Side-chain swaps in an antibody Fv directed at a Pseudomonas DUF6566 protein

The target was a DUF6566 domain-containing protein from Pseudomonas.

Target sequence: MRSRSEQHTVMDDYKGYDIAVRITGPTDKDAGKGFTATISISKNGEEVFPTFKESDTSHRTDDEAVQAGITIARQEIDKLD

Starting Fv, with heavy (H:) and light (L:) chains each numbered sequentially: VH: QVKLQQSGAEFVKAGASVKLSCKTSGYTSNVFSVHWVKQSPGQGLEWIGEIYVRIGKTNYNQKFKGKATLTVDKSSSTAYMHLNSLTSEDSAVYYCTSYKWFDESWGQGTTVTVSS VL: DIELTQSPLSLPVSLGDQASISCTSSQSLKYSNYSNSLHWYLQKPGQSPKLLIYTTDDLDSGVPDRFSGSGSGTDFTLKISRVEAADLGIYFCSQKYKGVTTFGGGTKLEIK

Folding the sequences together gives this model.
């Protein structure tokens, strides 16, 4: 475990929208917290939703958080059809 | 890393206008906005508005509609804020900030002092 | 517009104390089963504001883990487990809703 939270951003394209998912990992003090996903969705350089995060949910692994964030983002975009 | 360099201090008379600039280095991606924030002496932060650089779309705090106009010059990577009809209430430090995919940068601030 | 109310306005502490700062939103910041972004900034004397905590409880890169955030809906808290001199300044919460960003009124953390 590292002494500071780890972060990275994964990008995706879906139905003409740009998706960014920021993954935040646990710190040394919060080693049991898991990974969280913060989601940003834009189109043509304009933010479509406010940036948001899963409430009360964390994931055991980085890969699980990435997949969850992308899945949620794509689901929210699908609701705009 | 985006760095923001704001224009120098402004000392102006009431009733005049001022145009503040915010030059960015390292502009990159297709998702990018610039925000402007006012901080009066001893006061908190007031969001003035934002401009989406790629398409020029703006959103304003209702309080600042008619007072502030945001523009961007893509060729010089510079965002501008025009403040009109200045009064002593406009005396403040004005910040620009940039946002790109969770990355946020703040300029150093520009002080505007309005004399009667 | 959503109003953010911070308390206390001023928080005098000794080095090593725990500190707790509150931010209350006039409307819930939840979106469906998600949290809308509530962020925390620190403005050190003579400096621009800098992001500390994003989306309630995630520390920005390089922020020490003695800082923590919590909350949901309308009530949010920033805590410092052991205040250091570098933590002095004004703390602001912020949020963005329907294209409009608002800031809390600020909490000045200062040494007794």
């Amino acid at each position: 475990m590292r002494s500071r939270s780890e972060q990275h951003t994964v990008m995706d394209d879906y139905k003409g929208y740009d998706i960014a998912v920021r993954i935040t990992g646990p710190t040394d003090k919060d080693a049991g917290k898991g990974f969280t996903a913060t989601i940003s969705i834009s189109k043509n350089g304009e933010e479509v939703f406010p940036t948001f995060k899963e409430s009360d949910t964390s994931h055991r692994t980085d890969d699980e958080a990435v997949q969850a964030g992308i899945t949620i983002a794509r689901q929210e975009i699908d609701k705009l059809d | 890393q985006v760095k923001l360099q704001q224009s120098g201090a402004e000392f102006v008379k009431a009733g005049a206008s001022v145009k503040l600039s915010c030059k960015t280095s390292g502009y990159t991606s297709n998702v990018f906005s610039v925000h402007w924030v006012k901080q009066s002496p001893g006061q908190g932060l007031e969001w003035i508005g934002e401009i989406y650089v790629r398409i020029g779309k703006t959103n304003y705090n209702q309080k600042f509609k008619g007072k502030a106009t945001l523009t961007v010059d893509k060729s010089s990577s510079t965002a501008y804020m025009h403040l009109n009809s200045l009064t002593s209430e406009d005396s403040a430090v004005y910040y620009c900030t940039s946002y790109k995919w969770f990355d946020e940068s703040w300029g150093q601030g520009t002080t505007v002092t309005v004399s009667s | 517009d959503i109003e953010l109310t911070q308390s206390p306005l001023s928080l005098p502490v000794s080095l090593g104390d725990q500190a707790s700062i509150s931010c209350t939103s006039s409307q819930s910041l939840k979106y469906s089963n998600y949290s809308n972004s509530l962020h925390w900034y620190l403005q050190k004397p003579g400096q621009s504001p800098k992001l500390l905590i994003y989306t309630t409880d995630d520390l920005d890169s390089g922020v020490p883990d003695r800082f923590s955030g919590s909350g949901s809906g309308t009530d949010f808290t920033l805590k410092i487990s052991r205040v250091e001199a570098a933590d002095l300044g004004i703390y602001f919460c912020s949020q963005k809703y329907k294209g409009v960003t608002t800031f809390g009124g600020g909490t000045k953390l200062e040494i007794k």

All structures and binding outcomes described here were computational predictions, not measurements.

The first mutant had phenylalanine in place of H:Trp101 (CDR-H3) and asparagine in place of L:Asp58 (CDR-L2). Bearing these swaps, it was predicted to bind more strongly, and both were kept. On the target, whose residues carry no prefix, the smaller ring left Ile19 but still covered Met11, Asp18, Ala20 and Ser40. L:Asn58 traded salt bridges with Lys33 and Lys53 for hydrogen bonds to Thr38 and Lys53. Neither swap could be credited alone.

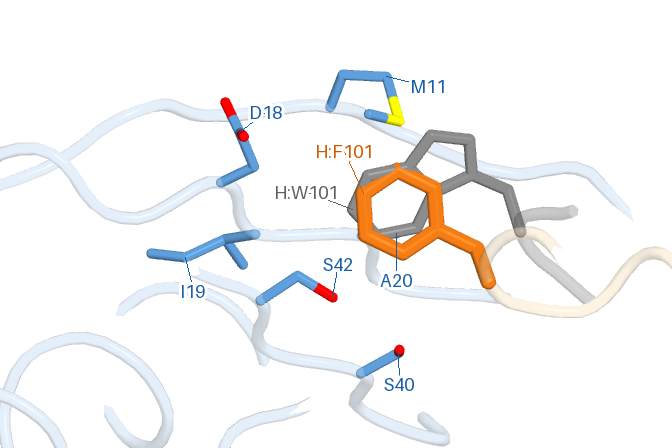
Phenylalanine in place of H:Trp101 near Met11, Asp18, Ala20 and Ser40, with the old side chain gray, the new one orange and target residues blue. Here and below, any dashes link polar atoms that lie close in one sampled model; the discussion ignores those that don't recur across predictions.

The mutant with valine in place of H:Phe101 and leucine in place of L:Lys96 (CDR-L3), modelled with the target, appeared far weaker than the best design so far. Valine only grazed Ala20 and Ser40, probably being too short to span the strand surface. Leucine rested against Pro50 but could not replace the lysine's salt bridge with Glu47.

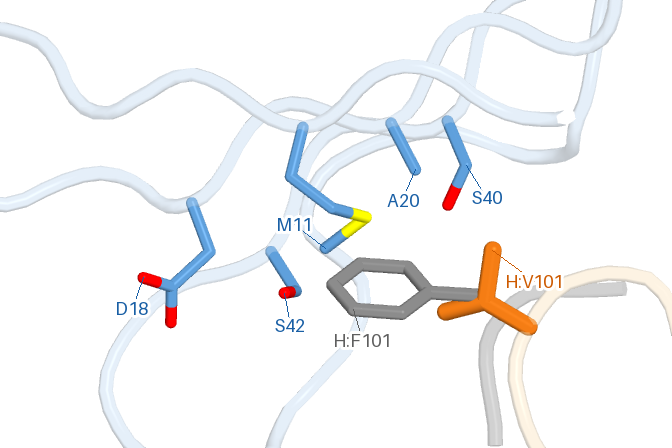
Valine in place of H:Phe101, with Met11, Asp18, Ala20 and Ser40.

Lysine in place of L:Tyr34 (CDR-L1) and proline in place of L:Ser61 (CDR-L2) were checked in silico and looked like a downgrade. The tyrosine had lain against Phe52, Lys53, Ile72 and Glu76, hydrogen-bonding to the last, whereas lysine met only Phe49. Neighbouring L:Ser35 also lost backbone hydrogen bonds to Lys53 and Ser55. Proline's added contact with Gln7 and Arg22 apparently did not compensate.

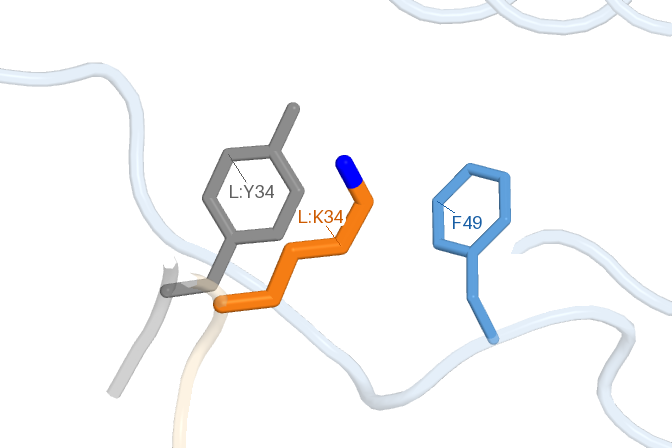
Lysine in place of L:Tyr34 beside Phe49, with the old binder laid onto the new pose.

Aspartate in place of H:Tyr52 (CDR-H2), together with tyrosine in place of H:Phe101, pushed predicted binding sharply downward. Aspartate hydrogen-bonded to the Gly45 backbone but gave up the ring's contact with Glu46, and its charge may have been unwelcome by this acidic loop. H:Tyr101 retained Met11, Asp18 and Ala20 but lost Ser40, perhaps because its hydroxyl fitted poorly.

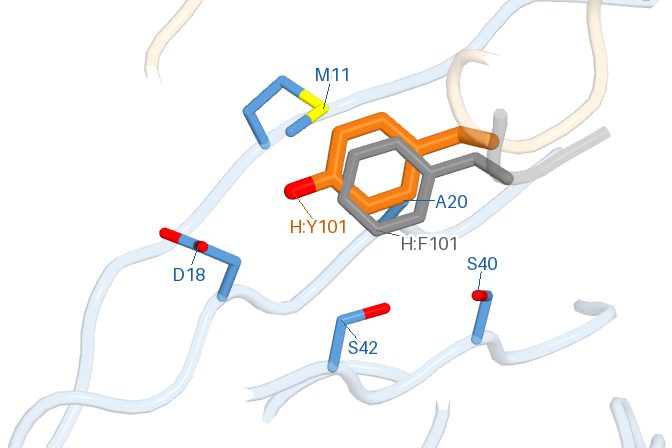
Tyrosine in place of H:Phe101, with Met11, Asp18, Ala20 and Ser40.

With glutamate in place of L:Tyr54 (framework) and tyrosine in place of L:Lys96, the binder was expected to bind much less strongly. Glutamate formed a salt bridge with Arg22, against which the ring had previously lain. L:Tyr96 merely brushed Glu47 and Pro50. The new charge pair seemingly could not make up for the lost ring and the broken salt bridge with Glu47.

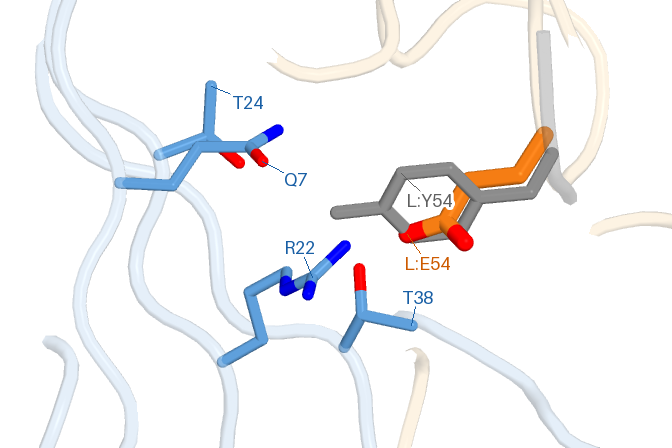
Glutamate in place of L:Tyr54, with Gln7, Arg22, Thr24 and Thr38.

The mutant carrying serine in place of H:Lys57 (CDR-H2) and histidine in place of L:Leu59 (CDR-L2) was modelled as a weaker binder. Serine reduced a salt bridge with Glu46 to a hydrogen bond. Histidine preserved the backbone hydrogen bond to Gln7, so the lost positive charge seemed the likelier cause.

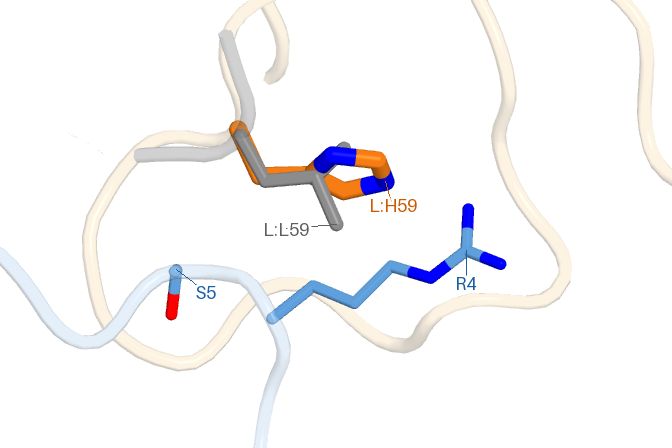
Histidine in place of L:Leu59, with Arg4 and Ser5.

Tryptophan in place of H:Phe32 (CDR-H1) and glycine in place of L:Asn58 were evaluated next, and predicted binding declined. The larger ring reached Ser42 as well as Gly45. Glycine, lacking a side chain, forfeited the hydrogen bonds to Thr38 and Lys53, which plausibly outweighed that gain.

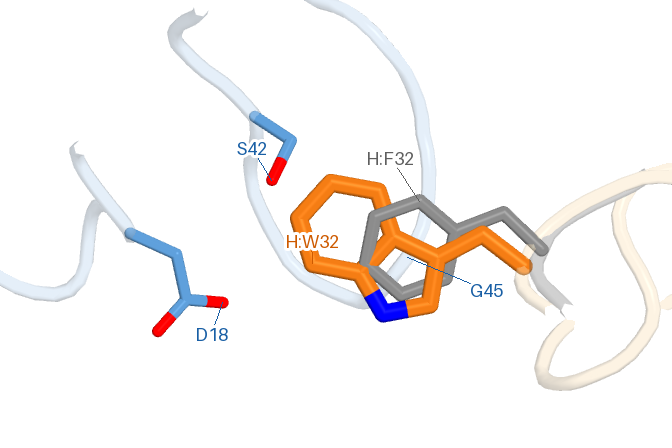
Tryptophan in place of H:Phe32, with Asp18, Ser42 and Gly45.

Arginine in place of L:Ser32 (CDR-L1) and valine in place of L:Lys98 (CDR-L3) moved predicted binding upward, and this mutant became the best design so far. Neither original residue had engaged the target consistently. Arginine formed a salt bridge with helix residue Glu76, despite the like charge of nearby Lys79, while valine settled against the nonpolar rings of Phe49 and Pro50. Either or both could have supplied the gain.

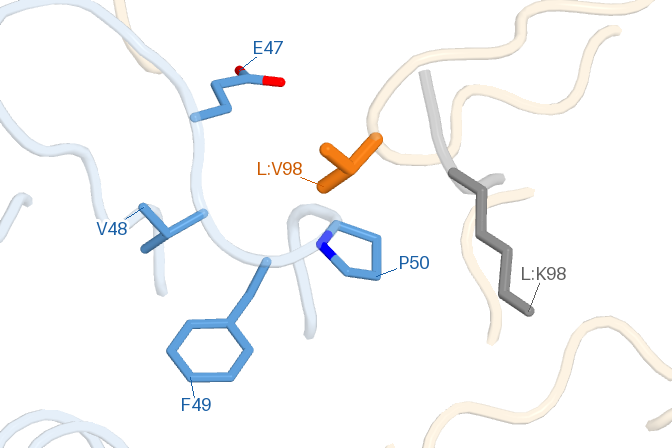
Valine in place of L:Lys98, with Glu47, Val48, Phe49 and Pro50.

Bearing leucine in place of H:Phe101 and glycine in place of L:Tyr31 (CDR-L1), the binder was predicted to bind far less strongly. The complex could not be modelled reliably, so the new contacts were unknown. The swaps had removed aromatic cover from both the Met11 patch and the surface formed by Phe49, Pro50 and Phe52, possibly loosening both chains at once.

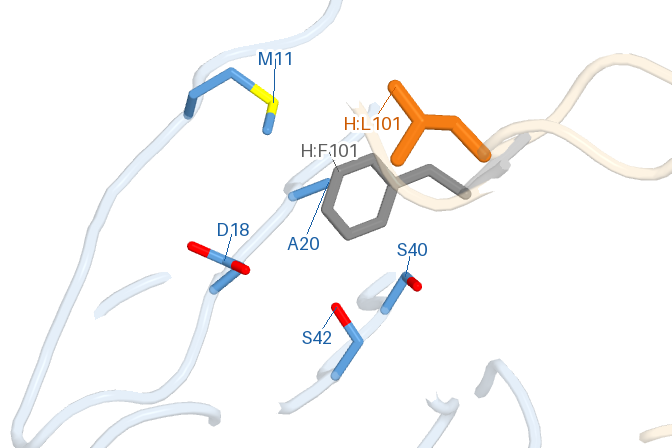
Leucine in place of H:Phe101, with Met11, Asp18, Ala20 and Ser40.

The mutant with lysine in place of H:Arg54 (CDR-H2) and glutamate in place of L:Asp60 (CDR-L2) seemed no different as a binder in the model, and was not retained. Both swaps conserved charge, and lysine lay against Asn44 as arginine had. The longer glutamate reached Arg22 to form a salt bridge, with no evident net benefit.

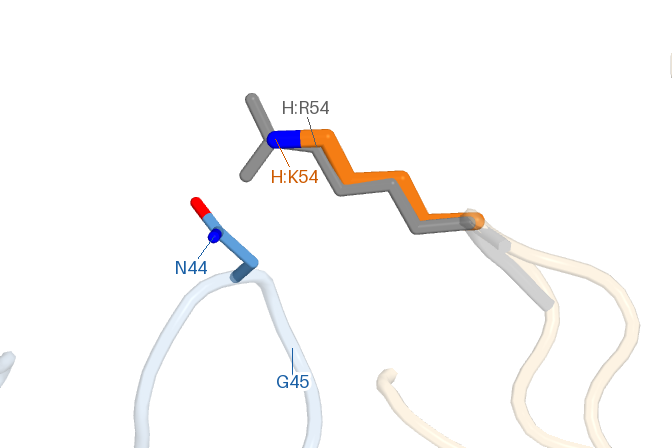
Lysine in place of H:Arg54, with Asn44 and Gly45.

Valine in place of H:Ile55 (CDR-H2) and serine in place of H:Phe102 (CDR-H3) amounted, in silico, to a large downgrade. H:55 made only glancing contact before and after. H:Phe102, however, had nestled among Thr9, Ala20, Arg22, Thr38, Ile39, Ser40 and Thr51, and serine offered only a backbone hydrogen bond to Arg22. Vacating this site probably dominated, despite a new salt bridge between H:Asp103 and Arg22.

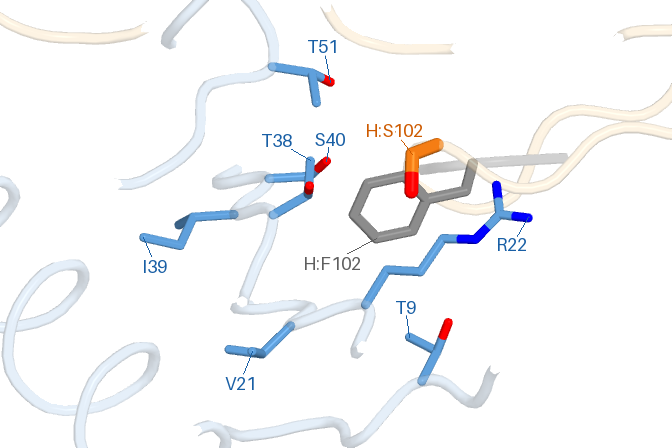
Serine in place of H:Phe102, with Thr9, Arg22, Thr38, Ile39, Ser40 and Thr51.

Tryptophan in place of H:Phe101 and arginine in place of L:Tyr34 pushed computed binding downward. The restored tryptophan covered the same residues as phenylalanine. Arginine kept Phe52 and formed a salt bridge with Glu76, but lost Ile72 and approached Lys79. Reduced nonpolar contact and charge repulsion may both have contributed.

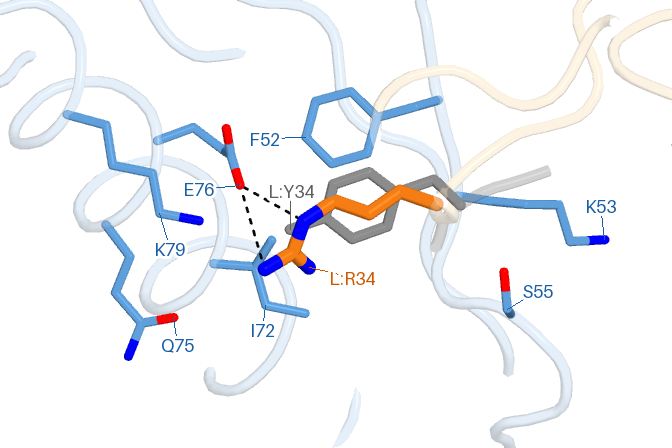
Arginine in place of L:Tyr34, with Phe52, Ser55, Ile72, Glu76 and Lys79.

With leucine in place of H:Phe102 and phenylalanine in place of L:Tyr34, the binder was predicted to hold the target much less strongly. Leucine retained Arg22, Thr38 and Thr51 but missed Thr9, Ala20, Ile39 and Ser40, suggesting that the site needed a broad ring as well as hydrophobicity. L:Phe34 stayed against Phe52 and Ile72 and added Lys53, but had no hydroxyl for Glu76.

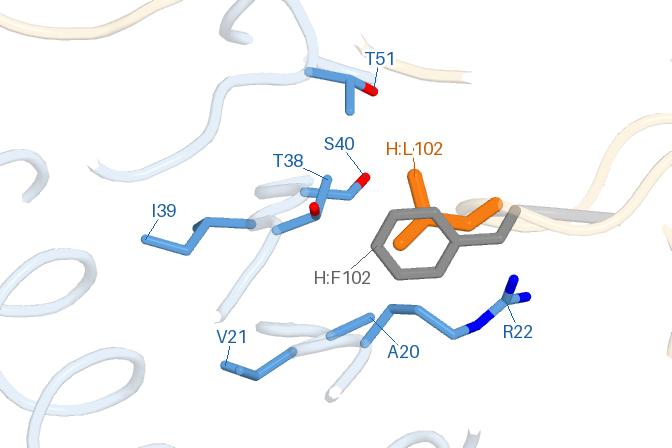
Leucine in place of H:Phe102, with Ala20, Arg22, Thr38, Ile39, Ser40 and Thr51.

The mutant combining phenylalanine in place of L:Tyr34 with tryptophan in place of L:Lys96 appeared weaker when modelled. L:Phe34 behaved as before, although L:Tyr31 now hydrogen-bonded to Glu76. Tryptophan only skimmed Pro50, and the salt bridge with Glu47 was again lost. The milder decline than in the preceding mutant suggested that the H:102 swap had been costlier than this L:96 swap.

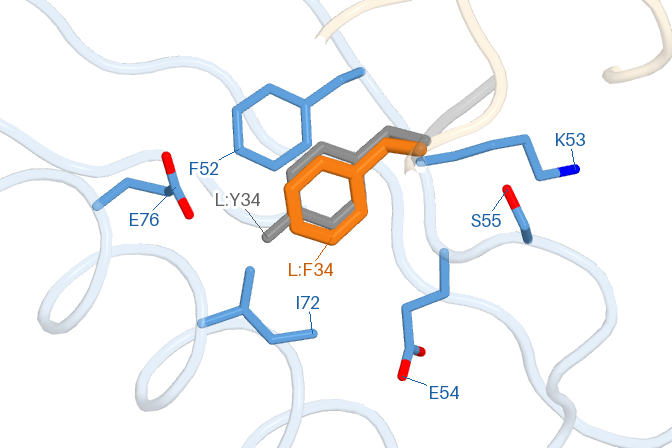
Phenylalanine in place of L:Tyr34, with Phe52, Lys53, Ile72 and Glu76.

Arginine in place of L:Lys30 and glycine in place of L:Asn36, both in CDR-L1, looked like an upgrade in silico and were kept. Direct contacts did not explain this, since arginine had no lasting partner and glycine only grazed Thr51. L:Tyr31 took over from L:Tyr34 in contacting and hydrogen-bonding to Glu76, and L:Thr55 gained Thr38, while H:Phe102 lost Thr51. The swaps may have acted by adjusting the loop's conformation.

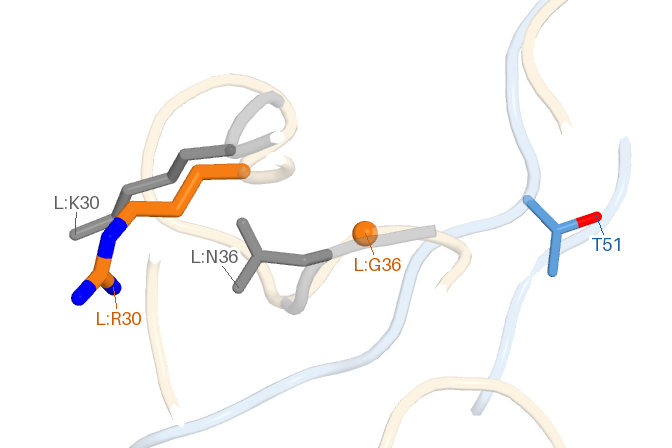
Glycine in place of L:Asn36 and arginine in place of L:Lys30, with Thr51.

This mutant was the best design overall, with a confidently modelled interface and far stronger predicted binding than the starting Fv. It carried H:Phe101, L:Arg30, L:Arg32, L:Gly36, L:Asn58 and L:Val98.

Final sequence: VH: QVKLQQSGAEFVKAGASVKLSCKTSGYTSNVFSVHWVKQSPGQGLEWIGEIYVRIGKTNYNQKFKGKATLTVDKSSSTAYMHLNSLTSEDSAVYYCTSYKFFDESWGQGTTVTVSS VL: DIELTQSPLSLPVSLGDQASISCTSSQSLRYRNYSGSLHWYLQKPGQSPKLLIYTTDNLDSGVPDRFSGSGSGTDFTLKISRVEAADLGIYFCSQKYVGVTTFGGGTKLEIK

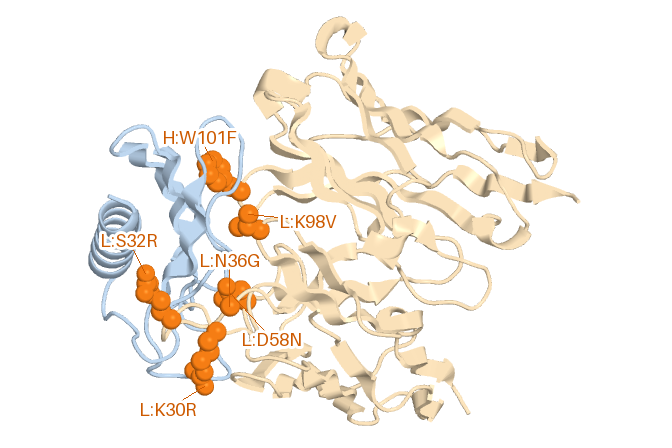
The whole final complex, with the target pale blue, the binder pale orange and side chains differing from the start as orange spheres.

Although every swap was made in a pair, the predictions consistently favored aromatic cover of the target's strands, with phenylalanine at H:101 over Met11 and Ala20 and at H:102 among Arg22, Thr38 and Ser40. Along the Phe49 to Phe52 loop and adjoining helix, they favored tyrosines at L:31 and L:34, one of them hydrogen-bonding to Glu76, and a nonpolar valine at L:98. Positive charges suited H:57, L:96 and L:32, facing Glu46, Glu47 and Glu76, respectively. The best design also kept asparagine at L:58 for Thr38 and Lys53, and glycine at L:36.

The predictions argued against small or aliphatic residues at H:101 and H:102, tyrosine at H:101, and uncharged replacements for H:Lys57 or L:Lys96. They also disfavored mutants that traded the rings at H:52, L:34 or L:54 for charged side chains, even when a new salt bridge formed.